Engineer: The target is the bacterial large ribosomal subunit protein uL18, with this sequence: MFKKVDRKASRQKKQMSIRNKISGTPERPRLSVFRSNTNIFAQLIDDVNGVTLVSASTIDKALKGSIANGGNIEAAKAVGKAIAERAKEKGIDAIVFDRSGYKYTGRVAALADAAREAGLSF

The starting design is a 65-residue minibinder: SEEEEEDFIEAMLEELRRSSVREARRSFEVLAEGLTDDPERVRELLERFIRRARERGLLGEEDDQ

How does it sit on the target?

Analyst: Every structure and binding effect we discuss is a computational prediction, not a measurement. The binder lays two helices across the target's strands and neighbouring loops. In its first helix, F8 rests against target F41, while A11, M12 and E15 gather around target F34. Binder D7 hydrogen-bonds to the target loop residues S36, T38 and N39, and binder E4 forms a salt bridge with target K64.

In the binder's second helix, L31 lies against target F34, F41 and Q43, and S27 hydrogen-bonds to that glutamine. Binder R26 meets target G50 and V51, V30 meets target T52, L35 meets target I59, and D37 pairs with target K61.

Engineer: What is the verdict on changing the binder by V30E, L35G and D37E: tighter, looser or the same?

Analyst: Far looser, as predicted, so the starting design stays. The variant has no reliable pose, leaving its contacts unknown. Plausibly, a charged glutamate is a poor substitute for valine against target T52, and glycine both removes the side chain covering target I59 and weakens the helix. No single change can be blamed.

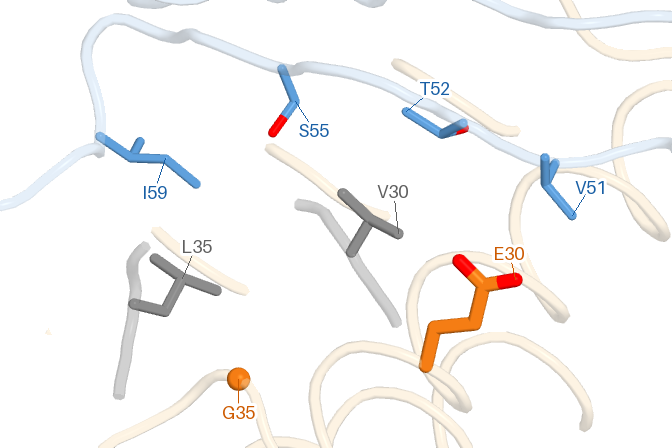
V30E and L35G are laid onto the earlier pose near target V51, T52, S55 and I59, with old side chains gray, new ones orange and target residues blue. Each close-up shows one of several predicted models, with close polar atoms joined by dashes; the text follows the consensus of the predictions, so the two can differ.

Engineer: Would the S27V variant be preferred over the starting design?

Analyst: No, the starting design is predicted to bind better and is kept. Serine hydrogen-bonds to target Q43, whereas valine only presses against target Q43 and F34, and the pose moves. The added nonpolar contact apparently does not repay the lost bond.

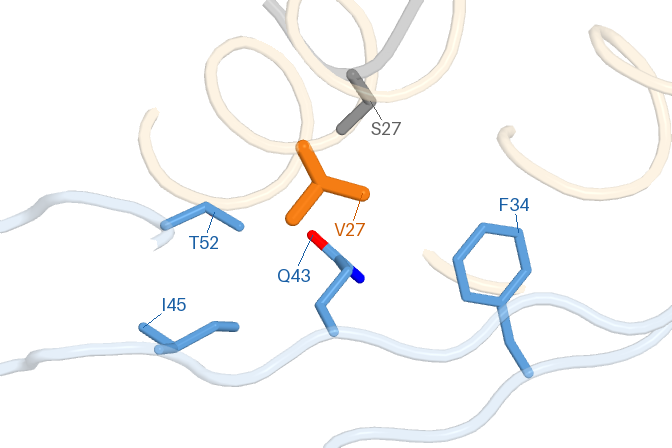
S27V is shown with target F34, Q43, I45 and T52.

Engineer: Is binding lower or higher after D7S, A11I and G34I?

Analyst: Much lower in the prediction, and the changes are dropped. The variant cannot be placed with confidence. Serine may be too short to replace aspartate's bonds to target S36, T38 and N39. The isoleucines also add bulk where the binder has very little, beside target F34 and S36 and near target I59 to K61, though their share is unknown.

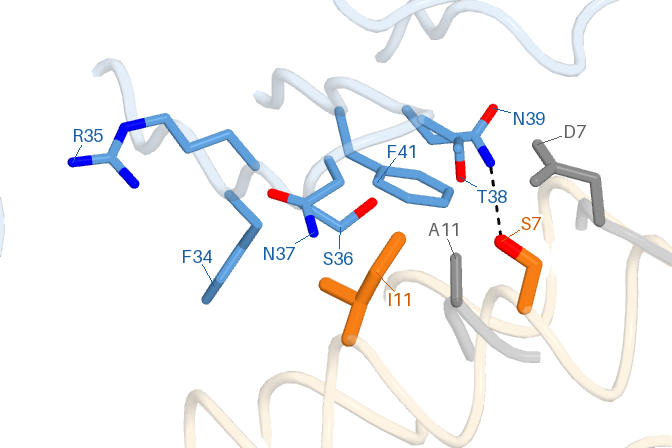
A11I and D7S are shown with target F34, S36, T38, N39 and F41.

Engineer: Does R18Y impair binding?

Analyst: No, predicted binding is left about the same, and the starting design stands. The arginine only grazes the target around S32 and S100, and tyrosine finds no lasting contact, so there seems to be little to lose or gain in this pose.

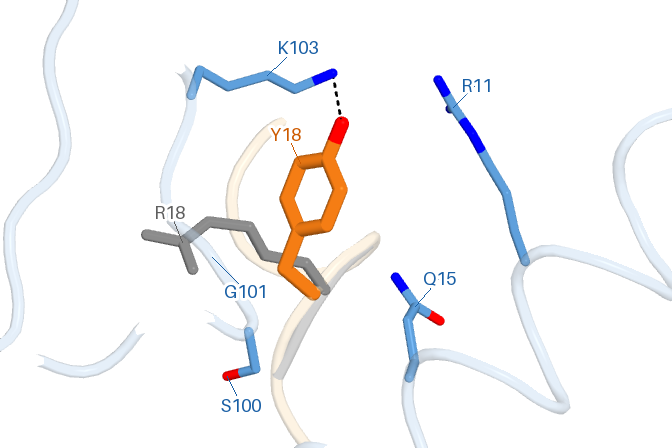
R18Y is shown near target R11, Q15, S100 and G101, with the old binder laid onto the new pose.

Engineer: Tighter, looser or the same with E6R and L31H?

Analyst: About the same, by prediction, so neither is kept. Binder position 6 makes no steady contact with either side chain. At 31, histidine keeps leucine's packing against target F34 and F41 but not Q43, while binder R18 gains packing and a hydrogen bond with target Y102. A ring seems to be tolerated at 31.

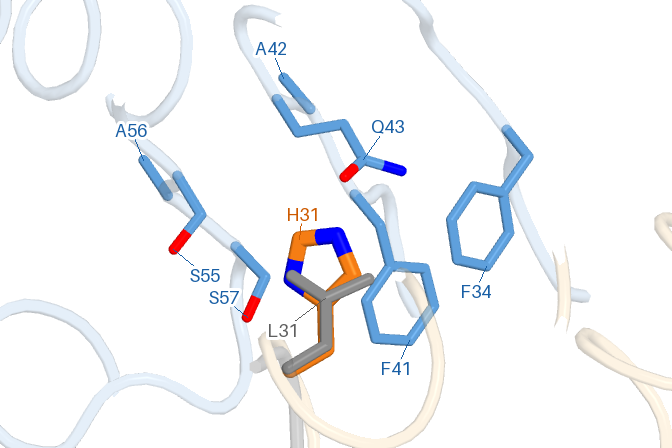
L31H is shown with target F34, F41, Q43 and S55.

Engineer: Would E15Y be preferred for engaging the target?

Analyst: Yes, it is predicted to bind better, and it becomes the best design so far. Glutamate already lies against target F34. Tyrosine keeps that contact and adds a hydrogen bond to target S32. It probably suits this spot because it offers both a ring for the phenylalanine and a hydroxyl for the polar residue nearby.

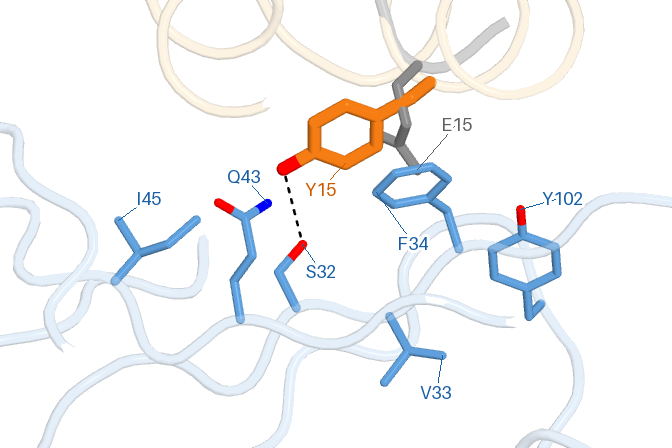
E15Y is shown with target S32, F34, Q43 and Y102.

Engineer: Building on that, is binding lower or higher after Y15M, E23L and D37N?

Analyst: The modelled binding is far lower, so none carries forward. Methionine still touches target F34 but loses the bond to S32. Binder E23, although close to the like-charged target D47, has a salt bridge to target R30 and packs against I45; leucine merely brushes I45. Asparagine at 37 gives up the salt bridge to target K61. Together, these polar losses probably explain the drop.

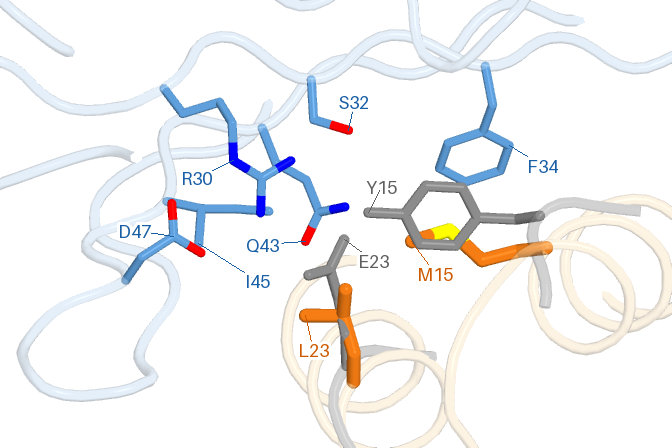
Y15M and E23L are shown with target R30, S32, F34, I45 and D47.

Engineer: Does A11E impair binding?

Analyst: Yes, predicted binding is impaired, and alanine stays. Alanine sits against target F34 and S36. Glutamate makes its own hydrogen bonds to target S36 and T38, but binder D7 loses its bonds to S36 and N39, and binder M12 comes off target F34. The new carboxylate appears to compete with D7 for the same loop.

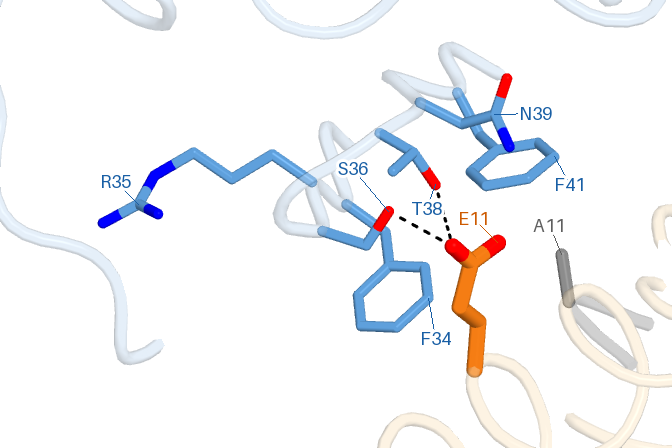
A11E is shown with target F34, S36, T38, N39 and F41.

Engineer: What is the verdict on E3A with L31F?

Analyst: Tighter, in the prediction, and both join the best design so far. Binder position 3 has no steady contact before or after. Phenylalanine at 31 retains leucine's contacts with target F34, F41 and Q43 and extends to A42, S55 and S57. Fuller coverage of this partly aromatic surface is the likely reason, although L31F is not tested alone.

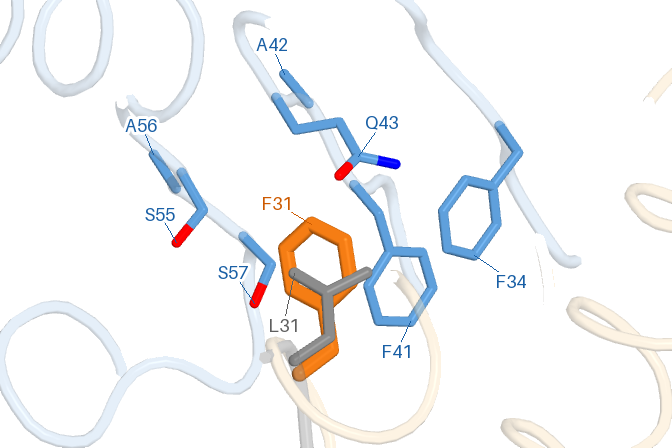
L31F is shown with target F34, F41, A42, Q43, S55 and S57.

Engineer: Would a variant with S1G, S20R and L59I be preferred over that design?

Analyst: Yes, it is expected to bind better, and all three are kept. None of the old residues holds the target steadily, and neither does the new glycine. Binder R20 lies against target R19 despite their like charges, binder I59 skims target R11, and binder D63 gains a salt bridge to R11. These added contacts may help, but the credit cannot be divided.

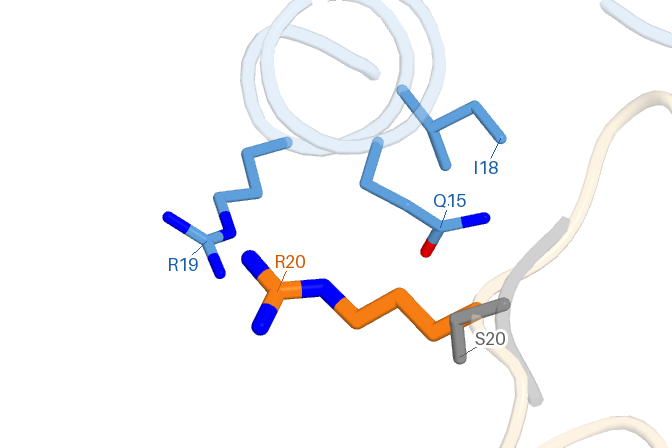
S20R is shown near target Q15, I18 and R19, with the old binder laid onto the new pose.

Engineer: Is binding lower or higher after R20F and R26L?

Analyst: Lower, as computed, so both arginines stay. Phenylalanine at 20 broadens the contact with target R19 to include Q15, M16 and N20. However, binder R26 hydrogen-bonds to target T52 and the backbone of G50 and rests against V51, while leucine hardly reaches G50. That loss may outweigh the new packing.

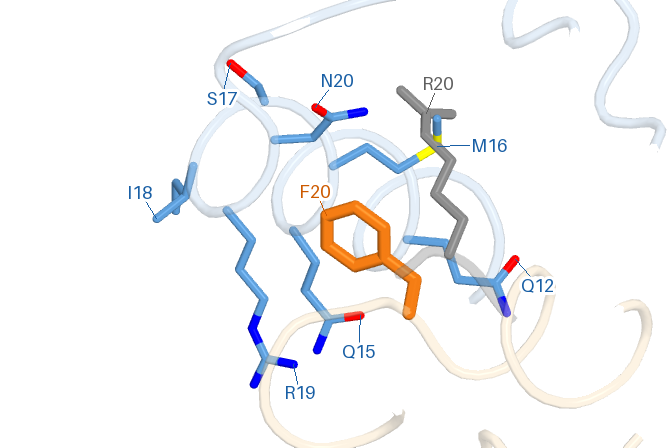
R20F is shown with target Q15, M16, R19 and N20.

Engineer: Do Y15I, R17L and E23I impair binding?

Analyst: Yes, severely in the prediction, and they are discarded. Isoleucine at 15 keeps contact with target F34 but cannot bond to S32. Isoleucine at 23 lies against target I45, G50 and V51 without the salt bridge to R30, and position 17 loses a faint touch on target K14 and I18. The pose shifts, and binder A11 and M12 leave target F34. Nonpolar contact again seems a poor exchange for specific polar partners.

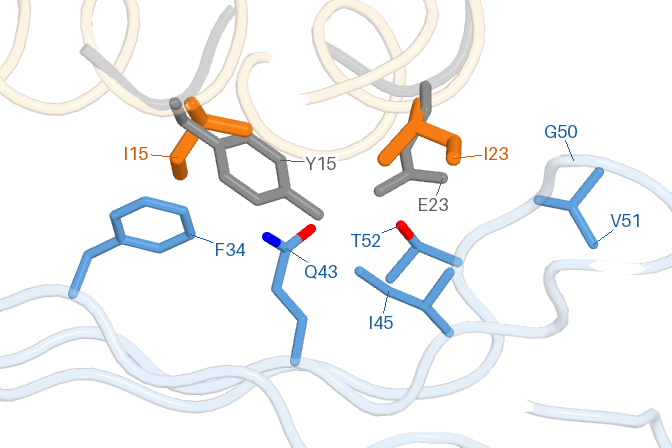
E23I and Y15I are shown near target F34, I45, G50 and V51, with the old binder laid onto the new pose.

Engineer: Tighter, looser or the same with F8H, L16F and S27D?

Analyst: Predicted to be far looser, so the best design so far is unchanged. No trustworthy pose emerges, and I can reason only from the old contacts. Histidine is more polar than the phenylalanine lying against target F41, and aspartate puts a charge where serine bonds to target Q43. Binder L16 bonds to target K14 through its backbone, which says little about side-chain preference.

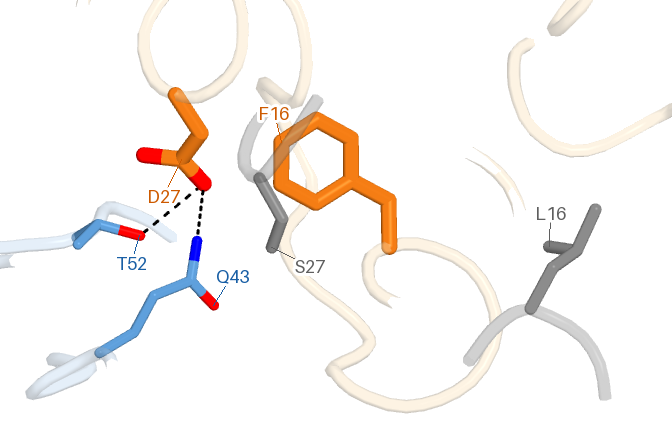
S27D and L16F are shown with target Q43 and T52.

Engineer: Would the Y15E, S19T and V30A variant be preferred?

Analyst: No, the best design so far is predicted to bind far better and stays. All three positions lose their hold: 15 on target S32 and F34, 19 on target Q15, and 30 on target T52. The binder shifts, and its E4 loses the salt bridge to target K64. Undoing the favourable tyrosine probably accounts for part of the fall.

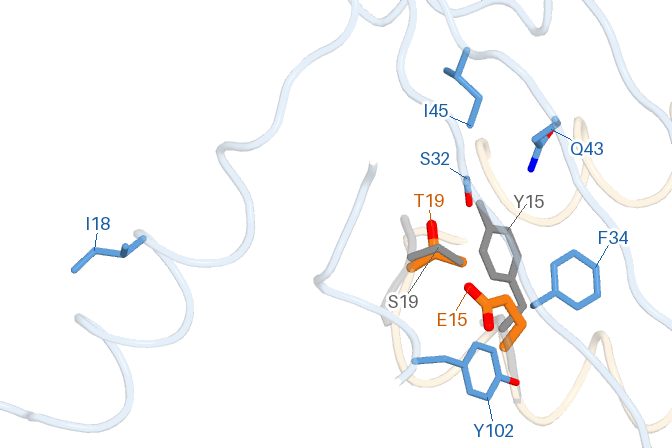
Y15E and S19T are shown with target I18, S32, F34 and Q43.

Engineer: Is binding lower or higher after D7Q, S19V and L35M?

Analyst: Neither; computed binding is essentially the same, and the variant is not adopted. Glutamine trades aspartate's loop hydrogen bonds for simple contact with target T38. Position 19 goes from a backbone bond with target Q15 to a light touch, and methionine covers target I59 as leucine does. Elsewhere, binder F8 gains target I59, the packing around target F34 rearranges, and binder Y15 loses its bond to target S32. Gains and losses may cancel.

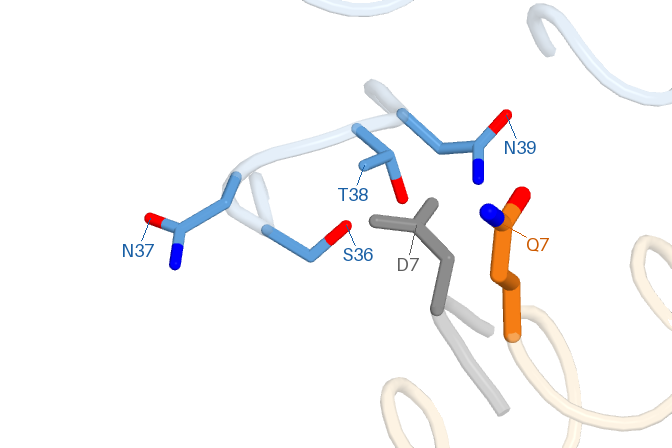
D7Q is shown with target S36, N37, T38 and N39.

Engineer: Do S19V and L35M impair binding when combined with E61P?

Analyst: No, predicted binding improves, and all three enter the best design so far. Binder V19 keeps the backbone bond to target Q15, M35 stays against target I59, and P61 lightly touches target R11, where glutamate has no steady contact. Binder F8 also reaches target I59. Binder G34 swaps a bond with target K64 for one with the backbone of K61, while binder D63 loses its salt bridge. The advantage over the previous variant could come from keeping D7, from proline stiffening the loop, or both.

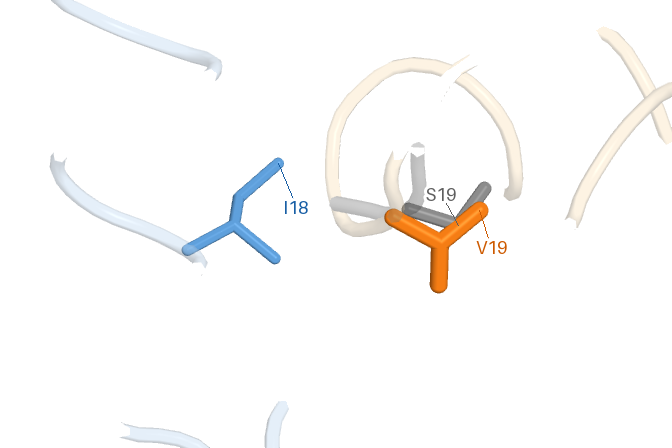
S19V is shown with target I18.

Engineer: What is the verdict on F8L with E62W?

Analyst: Looser, by prediction, and neither is kept. Leucine still meets target F41 and I59, though without an aromatic ring. Binder E62 lies against target K8 and forms a salt bridge with R11, and tryptophan does neither. Binder Y15 also loses a bond to target Q43, and binder R18 lets go of target Y102. The lost charge pair is a plausible contributor, but it is not isolated.

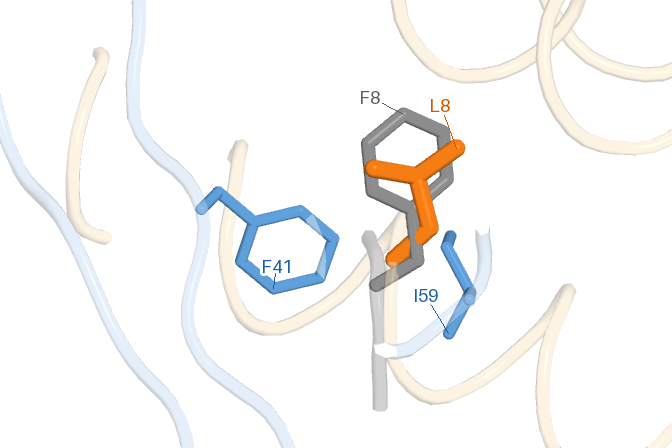
F8L is shown with target F41 and I59.

Engineer: Would S27H with I59Q be preferred?

Analyst: No, the best design so far has much better predicted binding and stays. Histidine still hydrogen-bonds to target Q43, and binder position 59 loses only a marginal touch on target R11. Yet binder Y15, R18 and V19 lose bonds to target Q43, K21 and Q15, respectively. A larger residue at 27 may unsettle its neighbours even while keeping its own bond.

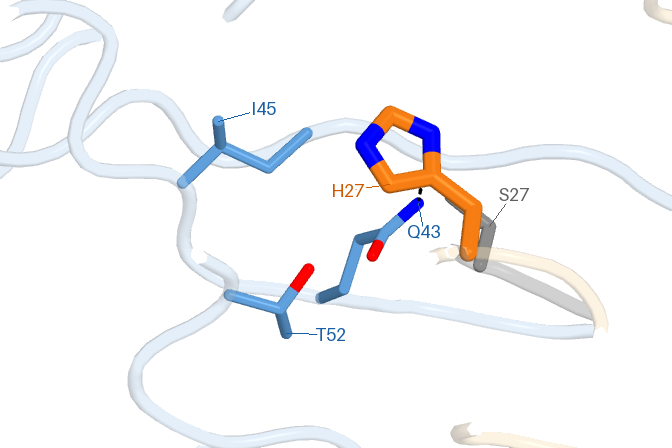
S27H is shown with target Q43, I45 and T52.

Engineer: Is binding lower or higher after A11D?

Analyst: Neither; it is predicted to be essentially the same, so alanine remains. Alanine here touches target F34 and F41. Aspartate keeps the F41 contact and bonds to target S36 and N39, while binder D7 loses its bonds to S36 and T38. As with glutamate, loop bonds seem to be redistributed, though the shorter side chain does so at no evident cost.

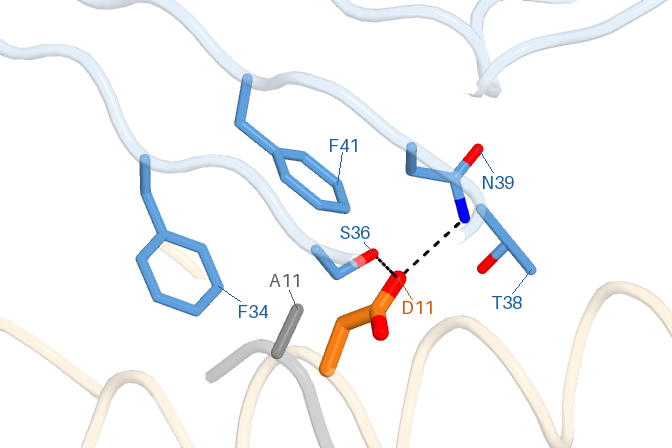
A11D is shown with target F34, S36, T38, N39 and F41.

Engineer: Which design is best overall?

Analyst: The one carrying S1G, E3A, E15Y, S19V, S20R, L31F, L35M, L59I and E61P. It is predicted to bind far better than the start, and its modelled interface is confident. Its sequence is: GEAEEEDFIEAMLEYLRRVRVREARRSFEVFAEGMTDDPERVRELLERFIRRARERGLIGPEDDQ

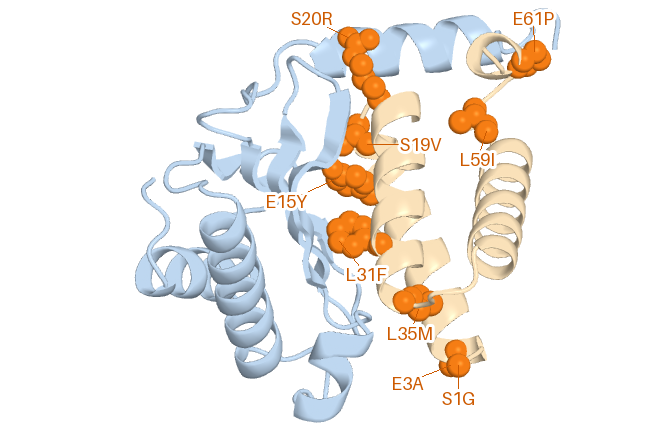
The whole final complex is shown with the target pale blue, the binder pale orange and the side chains that differ from the start as orange spheres.

Engineer: What does this target want from a binder?

Analyst: The predictions favor aromatic cover for target F34 and F41, supplied by binder F8, Y15 and F31, with A11 and M12 alongside. Tyrosine at 15, which also bonds to target S32 and Q43, has the cleanest support because it helps as a lone change. Beside this core, they favor a small polar serine at 27 for target Q43, and retain nonpolar side chains at 30 and 35 for target T52 and I59.

Around the edge, the favored design pairs binder E4, E23, D37 and E62 with target K64, R30, K61 and R11, respectively. Binder R26 bonds to target G50 and T52, and binder D7 to the target's S36 loop. Support for these comes from contacts and grouped changes, so each is less certain individually.

The predictions argue against valine at 27, and probably against bulk or charge there. They show no gain from an acid at 11 competing with D7, and they disfavor the variants that trade the polar bonds of binder positions 15, 23, 26 or 62 for hydrophobic side chains.